# Exploring a minibinder's interface with a NifU domain

The target is the NIF system FeS cluster assembly NifU N-terminal domain-containing protein from Pseudomonadota, or a domain of it: MAMALDQLYQQLILEHNRSPRNYGPLPGATHSARGFDALCGDDLLFELQVEDNRIMAAAFSGEACAVTKACASMLTEWLPGRDRADIERGLSDFDQVLEGGAAPEPDFLGAFAQLGALAAFPSRQRNARLPWRCALDALDA

The starting design is a 94-residue minibinder: MNEKQLRFKDLVGNESPELYFDLFLAVRLGDRESLRNLIAAAKRLGLTVEEAIEVMRVIAPHFYSGDEAEELERDMANVRRLAYEMWDKVSPNQ

Predicted complex (target, then binder):
């Protein structure tokens, strides 16, 4: 079926929308930033607990469309233990996946390495990146 | 289905991976941005809201397993409610 969706990435998006991880306030937050997407109506708050230049915990809240919400949920699971350089490398690797390539280091990128089907949906790629931008913005706040 | 509905069905079901993905998100998750895209496409083809819903109902079973019939009906009722809420607010040229 030439236009059938890949069931694996559909399940990932569905799971993270129905059971979002770390959704709500982060009690020990030290850093935060908001992310917006006017086309989608995204209005995302991303919160980080940072200690010794490493992320100890992450959470998100606010309004998000399905792709943004799934990626925010996934990112809150990916961030603990990471520093800023890790996030920059991860986003760069994720950009390669969104452009239709393979993840350079799939184990490092984790579940985001499985989102290659989004290469066929350019309008959704901005939504997929927004949580990553929010995390970097929070570190710079 | 009339000729405009058949054209919309082809567009969503066969020709546009983005609109097919939008339908998946709209029915399974109630995603408003996705439904907005479908409404815009339906309006560009001159469909009424009921004609658009009828087409979406024909395609939507592709996203469900055979034991999810009650979920499909509940989700389509939600899509109908959202489509009526949003219809007049969505421009065909977004």
């Amino acid at each position: 079926m030439a236009m059938a969706l890949d069931q694996l990435y559909q399940q990932l998006i569905l799971e993270h929308n129905r059971s979002p991880r770390n959704y709500g306030p982060l009690p020990g937050a030290t850093h935060s930033a908001r992310g917006f997407d006017a086309l989608c109506g995204d209005d995302l708050l991303f919160e980080l607990q940072v200690e010794d230049n490493r992320i100890m915990a992450a959470a998100f809240s606010g309004e998000a469309c399905a792709v943004t919400k799934a990626c925010a949920s996934m990112l809150t699971e990916w961030l603990p233990g990471r520093d800023r350089a890790d996030i920059e490398r991860g986003l760069s690797d994720f950009d390669q996946v969104l452009e239709g390539g393979a993840a350079p280091e799939p184990d490092f990128l984790g579940a985001f390495a499985q989102l290659g089907a989004l290469a066929a949906f350019p309008s959704r790629q901005r939504n997929a990146r927004l949580p990553w931008r929010c995390a970097l913005d929070a570190l710079d706040a | 289905m009339n000729e405009k509905q058949l054209r919309f069905k082809d567009l969503v079901g066969n020709e546009s991976p983005e609109l097919y993905f939008d339908l998946f998100l709209a029915v399974r998750l109630g995603d408003r941005e996705s439904l907005r895209n479908l409404i815009a496409a339906a309006k560009r083809l001159g469909l009424t809201v009921e004609e658009a819903i009828e087409v979406m109902r024909v395609i939507a079973p592709h996203f469900y397993s055979g034991d999810e019939a009650e979920e499909l009906e509940r989700d389509m009722a939600n899509v109908r409610r959202l489509a009526y809420e949003m219809w007049d607010k969505v421009s065909p040229n977004q």

All structures and binding outcomes here are computed predictions, not laboratory measurements.

The site includes a target helix running through Y9, L14 and R18, the region around C40 and A66, and a stretch from F121 to R124. The binder meets it with helix 2, the following loop and the start of helix 3. Each round modifies the incumbent, the best design so far.

## L11V and E18I

Binder E18, in helix 2, touches target F121 and hydrogen-bonds to S123, while L11 in binder helix 1 has no steady partner. What do L11V and E18I do?

Predicted affinity decreases. I18 keeps target F121 but loses S123, and binder F21 and R28 each lose a contact. Either substitution could be responsible.

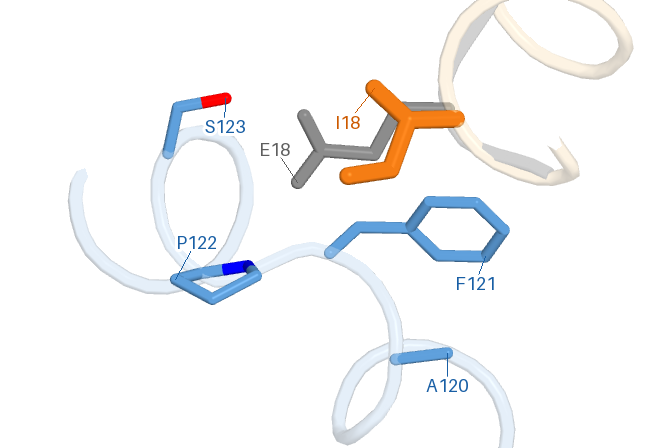
E18I, with the old side chain gray, the new one orange and target A120 to S123 blue. Each close-up shows one of several predicted models, with close polar atoms joined by dashes; the text goes by what most predictions agree on, which may be fewer bonds.

## G13A

G13 in binder helix 1 only grazes target M3. Does adding a methyl group matter?

Predicted affinity is essentially unchanged, and the incumbent stays. A13 makes no lasting target contact, which suggests a peripheral position.

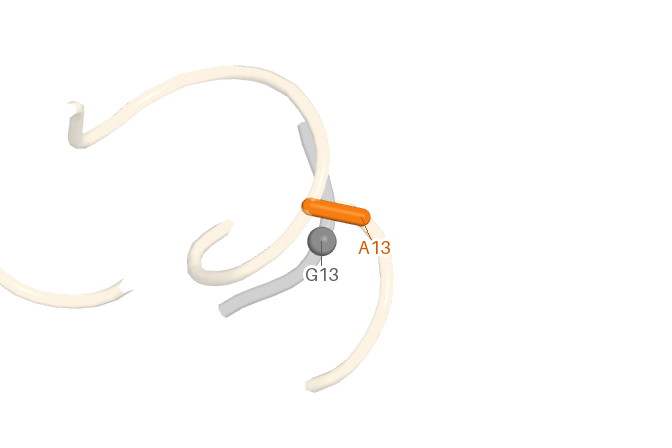
G13A, with no target residue near enough to draw.

## E18Y and N37W

Binder E18 meets target F121 and S123, and N37 in binder helix 3 brushes target R124. What if both become aromatic?

The variant is a poorer predicted binder. Y18 lies against target F121 and P122 without the hydrogen bonds, and W37 finds no steady partner. The added bulk seems unhelpful, though the two effects cannot be separated.

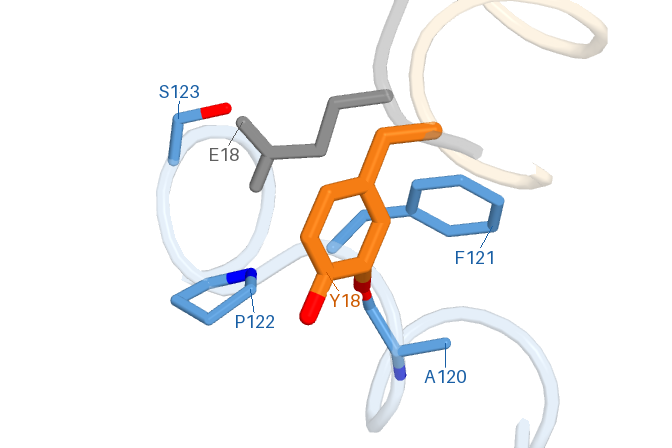
E18Y beside target F121, P122 and S123.

## R28K and V79A

Binder R28, in helix 2, touches target L14 and shares a backbone hydrogen bond with target R18, whose positive charge sits near its own. V79 in binder helix 5 has no regular contact. How do R28K and V79A fare?

They bring a predicted gain, and both are carried forward. K28 preserves both contacts without the close approach of like charges. Reduced repulsion is a plausible reason, although V79A may contribute.

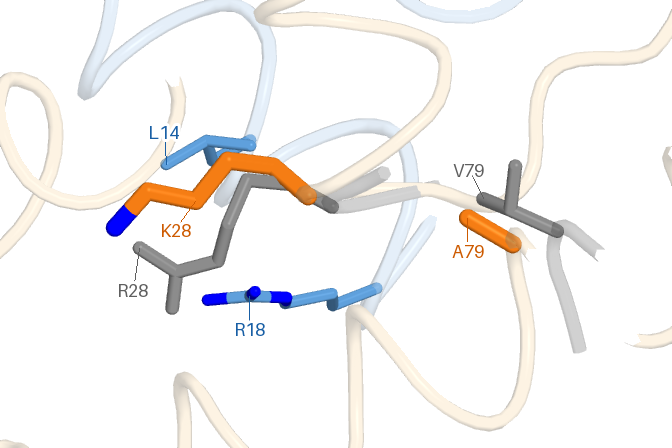
R28K and V79A, with target L14 and R18.

## N14I and E18W

N14 in binder helix 1 skims target M1 and M3, while binder E18 engages target F121 and S123. What follows from N14I and E18W?

Predicted affinity is far lower. The binder can no longer be placed reliably, so there are no contacts to explain why.

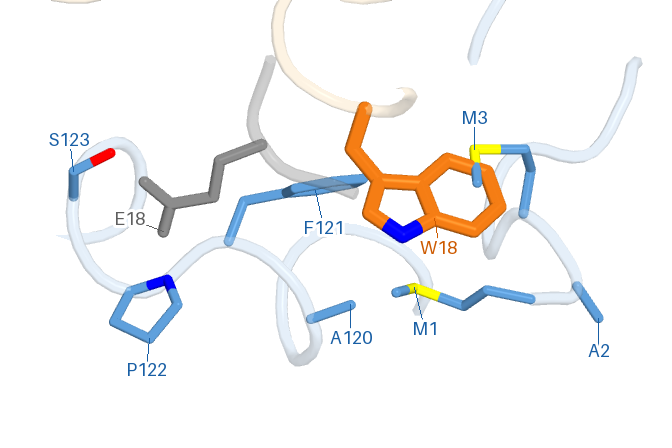
E18W overlaid on the earlier design's pose, near target M1 to M3 and A120 to S123.

## N14M and L29D

Binder L29, in helix 2, rests against target L14 and N17, and binder N14 lightly meets the target's N-terminus. How does the interface respond to N14M and L29D?

The predicted loss is large, and no dependable bound arrangement emerges. Putting a carboxylate against a leucine may be costly, but N14M is also a suspect.

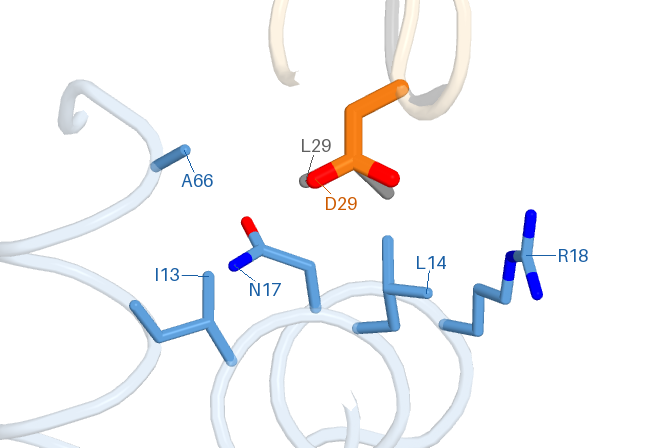
L29D overlaid on the earlier design's pose, near target L14, N17 and R18.

## N14V and E33Q

E33 in binder helix 3 touches target C40 and C65, while binder N14 remains marginal. What comes of N14V with E33Q?

Predicted affinity increases, and both substitutions join the incumbent. Q33 touches only target C40, V14 has no steady contact, and binder Y20 leaves target L5. These contacts do not explain the gain, though removing a charge beside the cysteines might help.

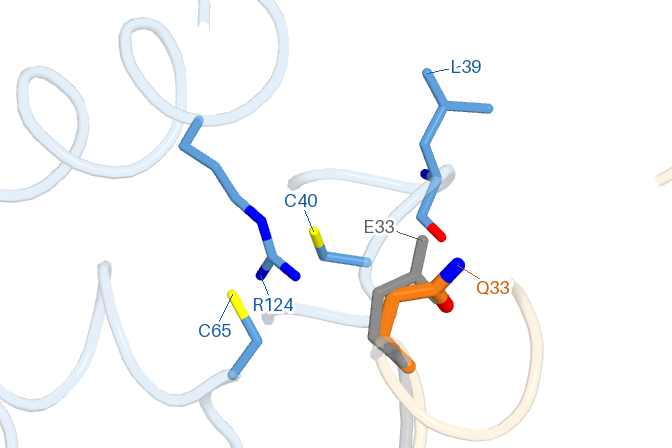
E33Q among target L39, C40, C65 and R124.

## E18I and F21Y

Binder F21, in helix 2, now nestles among target Y9, I13, V67, L118, F121 and R124. What happens if it gains a hydroxyl while binder E18, the partner of target S123, becomes isoleucine?

This is a much poorer predicted binder. Y21 reaches only target L5 and F121, I18 loses S123, and binder K28 loses its hydrogen bond to target R18. The largely nonpolar pocket probably accommodates a hydroxyl badly, although E18I confounds the comparison.

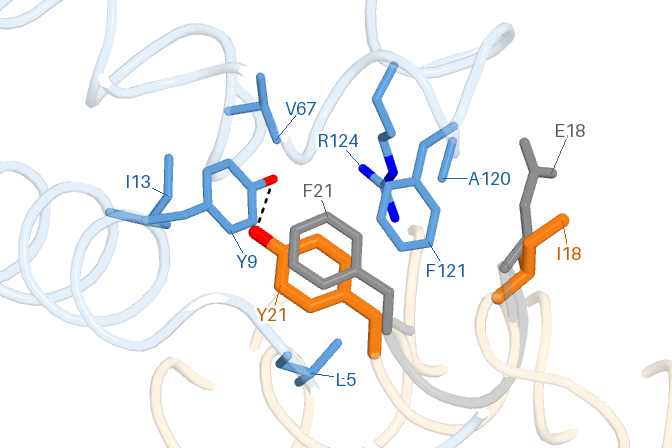
F21Y and E18I, with target Y9, I13, V67, F121 and R124.

## E18D and N37R

Binder E18 reaches target F121 and S123, and binder N37 just reaches target R124. Where do a shorter acid at 18 and an arginine at 37 lead?

Predicted affinity decreases sharply. D18 forms a salt bridge with target R124, but R37 brings a like charge near that same arginine. The binder shifts, parting its F21 from target L118 and its D31 from target A66. Repulsion and displacement may outweigh the new bridge.

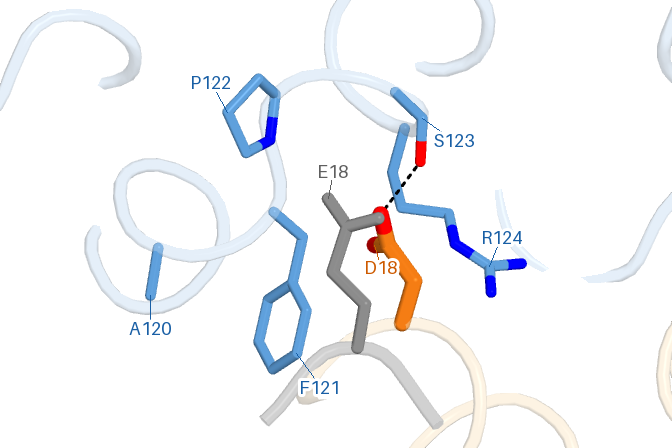
E18D near target F121, S123 and R124.

## P17V and F21T

In binder helix 2, P17 grazes target F121 and F21 fills the pocket. What is the effect of P17V and F21T?

The result is a large predicted loss. V17 meets target M3 and F121, but T21 retains only target Y9 and F121. Threonine is probably too small for the pocket, though it is not tested alone.

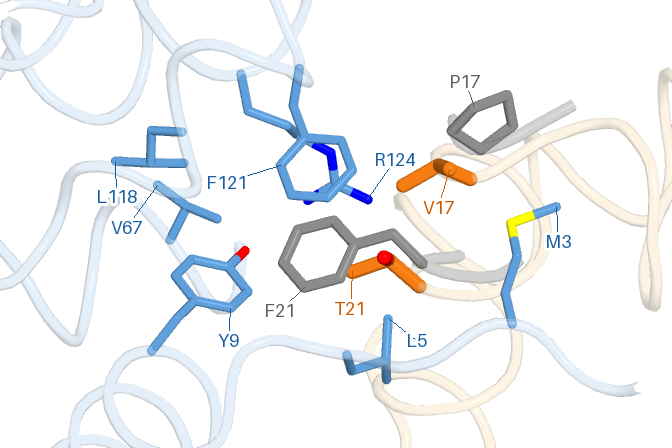
F21T and P17V, with target M3, Y9, V67, L118 and F121.

## F24I

F24 in binder helix 2 lies across target Q10 and L14. How does isoleucine compare?

Predicted affinity is lower. I24 scarcely reaches target Q10, and binder F21 picks up Q10 while losing target V67, L118 and R124. The ring at 24 apparently both covers the target helix and helps seat its neighbour.

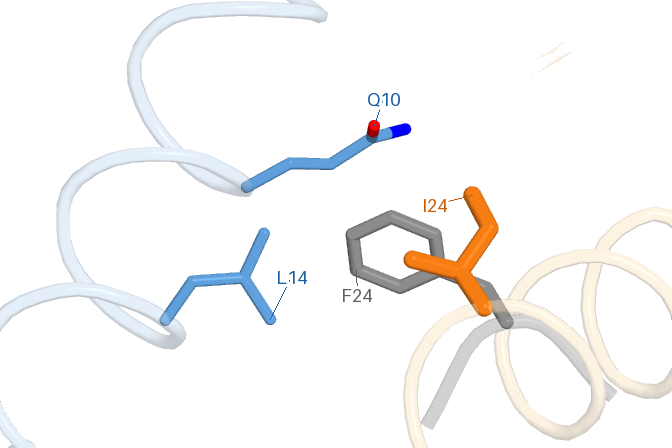
F24I facing target Q10 and L14.

## Q33Y

Binder Q33 touches only target C40. What does a tyrosine do here?

It makes a better predicted binder, which becomes the incumbent. Y33 contacts target L39, C40, C65 and R124. This lone substitution earns the credit, probably because its broad ring spans loop surfaces that glutamine leaves uncovered.

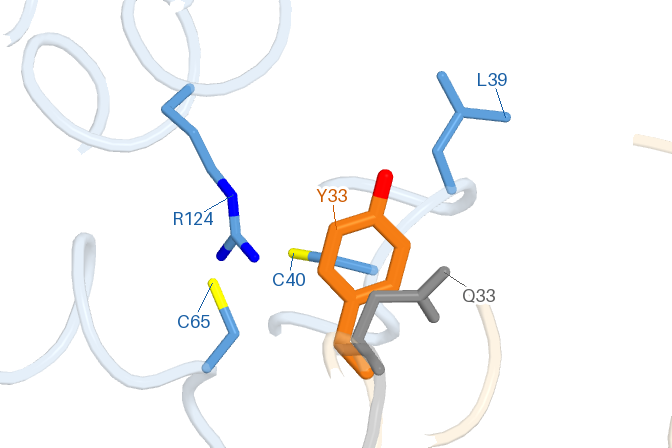
Q33Y with target L39, C40, C65 and R124.

## E18K and L29V

Binder E18 still meets target F121 and S123, and binder L29 now touches target L14, N17 and R18. What if the first reverses its charge and the second shrinks?

A predicted loss follows. K18 loses target S123, V29 loses target R18, and binder K28 sits close to that arginine's charge. Thinner packing or extra positive charge facing an arginine-bearing site could be responsible.

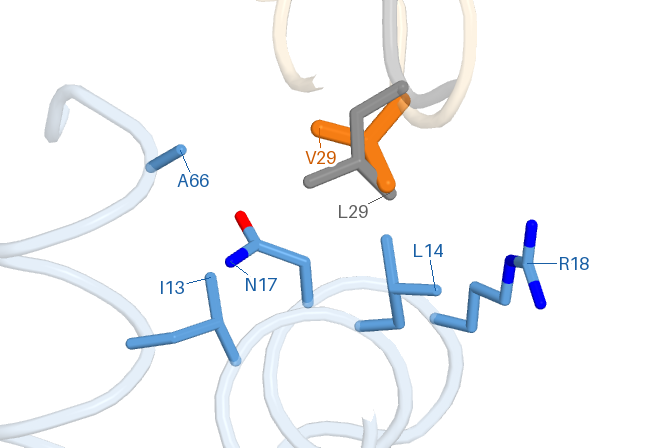
L29V beside target L14, N17 and R18.

## F21I

Binder F21 occupies the pocket lined by target I13, V67 and L118. How does another nonpolar side chain, isoleucine, perform?

Predicted affinity decreases. I21 touches target L5, Y9 and F121 but misses that lining. Binder P17 and Y20 gain contacts near the target's N-terminus, while binder K28 and L29 lose interactions with target R18. Size and shape seem to matter beyond hydrophobicity.

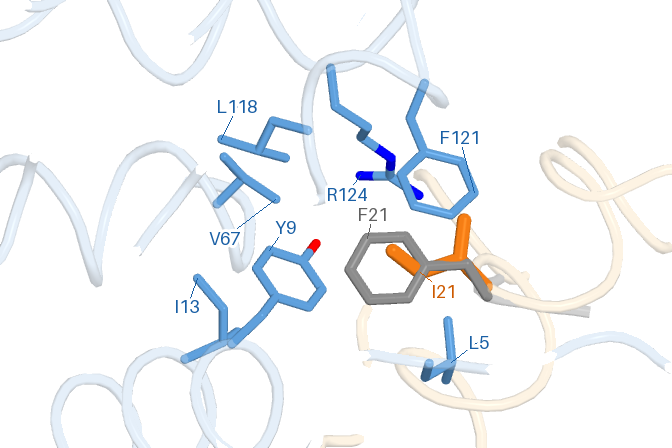
F21I among target Y9, I13, V67, L118 and F121.

## D31L and Y33W

The binder's loop residue D31 touches target A66 and hydrogen-bonds to its backbone, and binder Y33 covers target C40 and C65. What do D31L and Y33W produce?

Predicted affinity is much lower, and the binder's placement becomes uncertain. Leucine cannot make aspartate's side-chain hydrogen bond and tryptophan may be too bulky, but both explanations are conjecture.

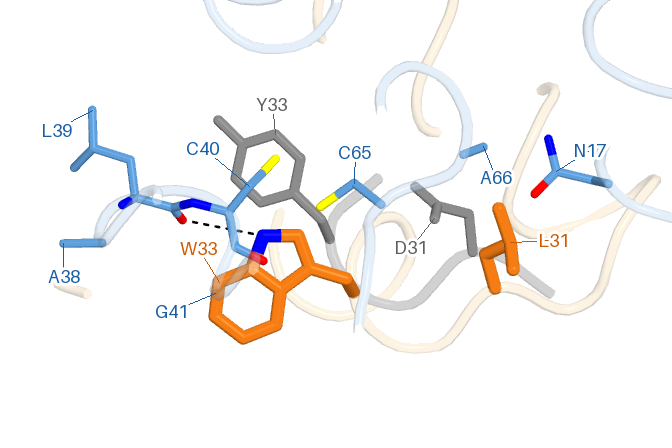
Y33W and D31L, with target L39, C40, C65 and A66.

## F21Y and K28E

Binder F21 sits in the pocket, and binder K28 meets target L14 and R18. How do F21Y and K28E work out together?

They give a far poorer predicted binder. E28 gains a salt bridge with target R18 and Y21 a hydrogen bond to target Y9, yet Y21 misses target I13, V67 and L118. Both tyrosine variants at 21 lose this lining, suggesting a poor fit, though neither isolates it.

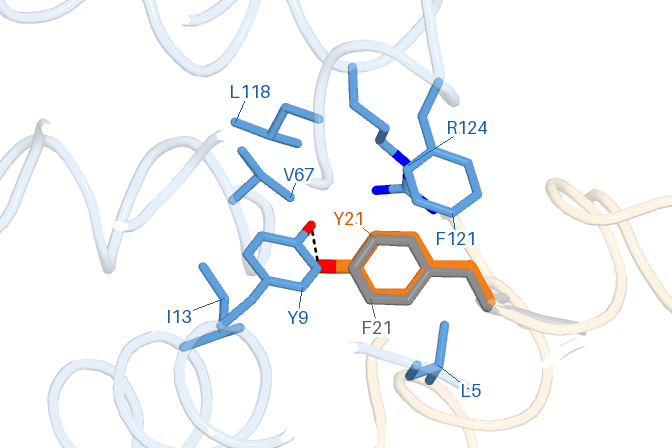
F21Y with target Y9, I13, V67, L118 and F121.

## E18A

Binder E18 leans on target F121 and hydrogen-bonds to the side chain and backbone of target S123. What happens when it is trimmed to alanine?

Predicted affinity holds about level, and the incumbent stays. A18 merely brushes target F121, so the hydrogen bonds appear dispensable. Earlier losses involving this position more likely reflect the side chains introduced or the accompanying substitutions.

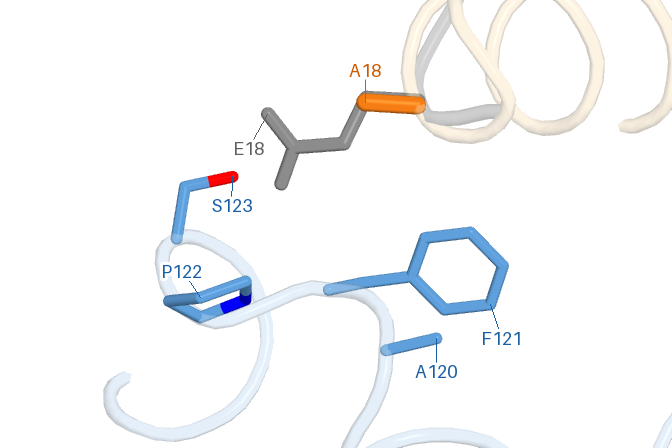
E18A beside target F121 and S123.

## What the predictions favor

The best design comes from the Q33Y round, carries N14V, R28K, E33Y and V79A relative to the start, and is a far better predicted binder: MNEKQLRFKDLVGVESPELYFDLFLAVKLGDRYSLRNLIAAAKRLGLTVEEAIEVMRVIAPHFYSGDEAEELERDMANARRLAYEMWDKVSPNQ

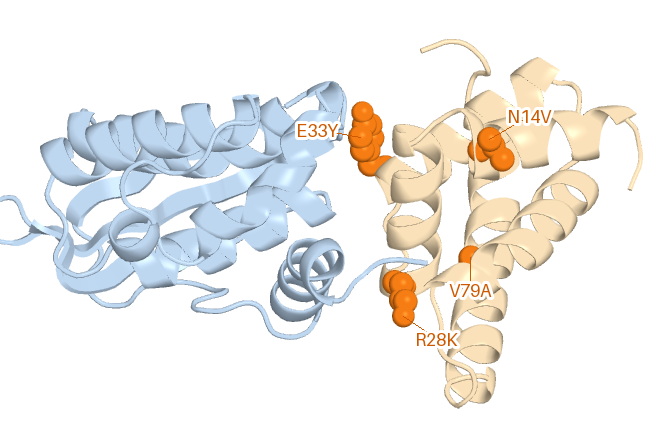
The final complex, with the target pale blue, the binder pale orange and side chains that differ from the start as orange spheres.

The predictions favor aromatic rings along the interface: phenylalanine at binder position 21 for the target's nonpolar pocket, phenylalanine at 24 over target Q10 and L14, and tyrosine at 33 across the target's cysteine loops. Single substitutions support each choice.

Paired substitutions suggest, less firmly, lysine at binder position 28, leucine at 29 against the target helix, and aspartate at 31 for the backbone of target A66. Binder D22 and S34 make polar contacts with target R124, but their importance is untested. Binder position 18 accepts glutamate or alanine.

The predictions argue against shrinking the rings at binder positions 21 and 24 and, more tentatively, against a hydroxyl at 21 or positive charge crowding target R18 and R124. New salt bridges do not rescue predicted affinity in the variants that lose packing in the pocket.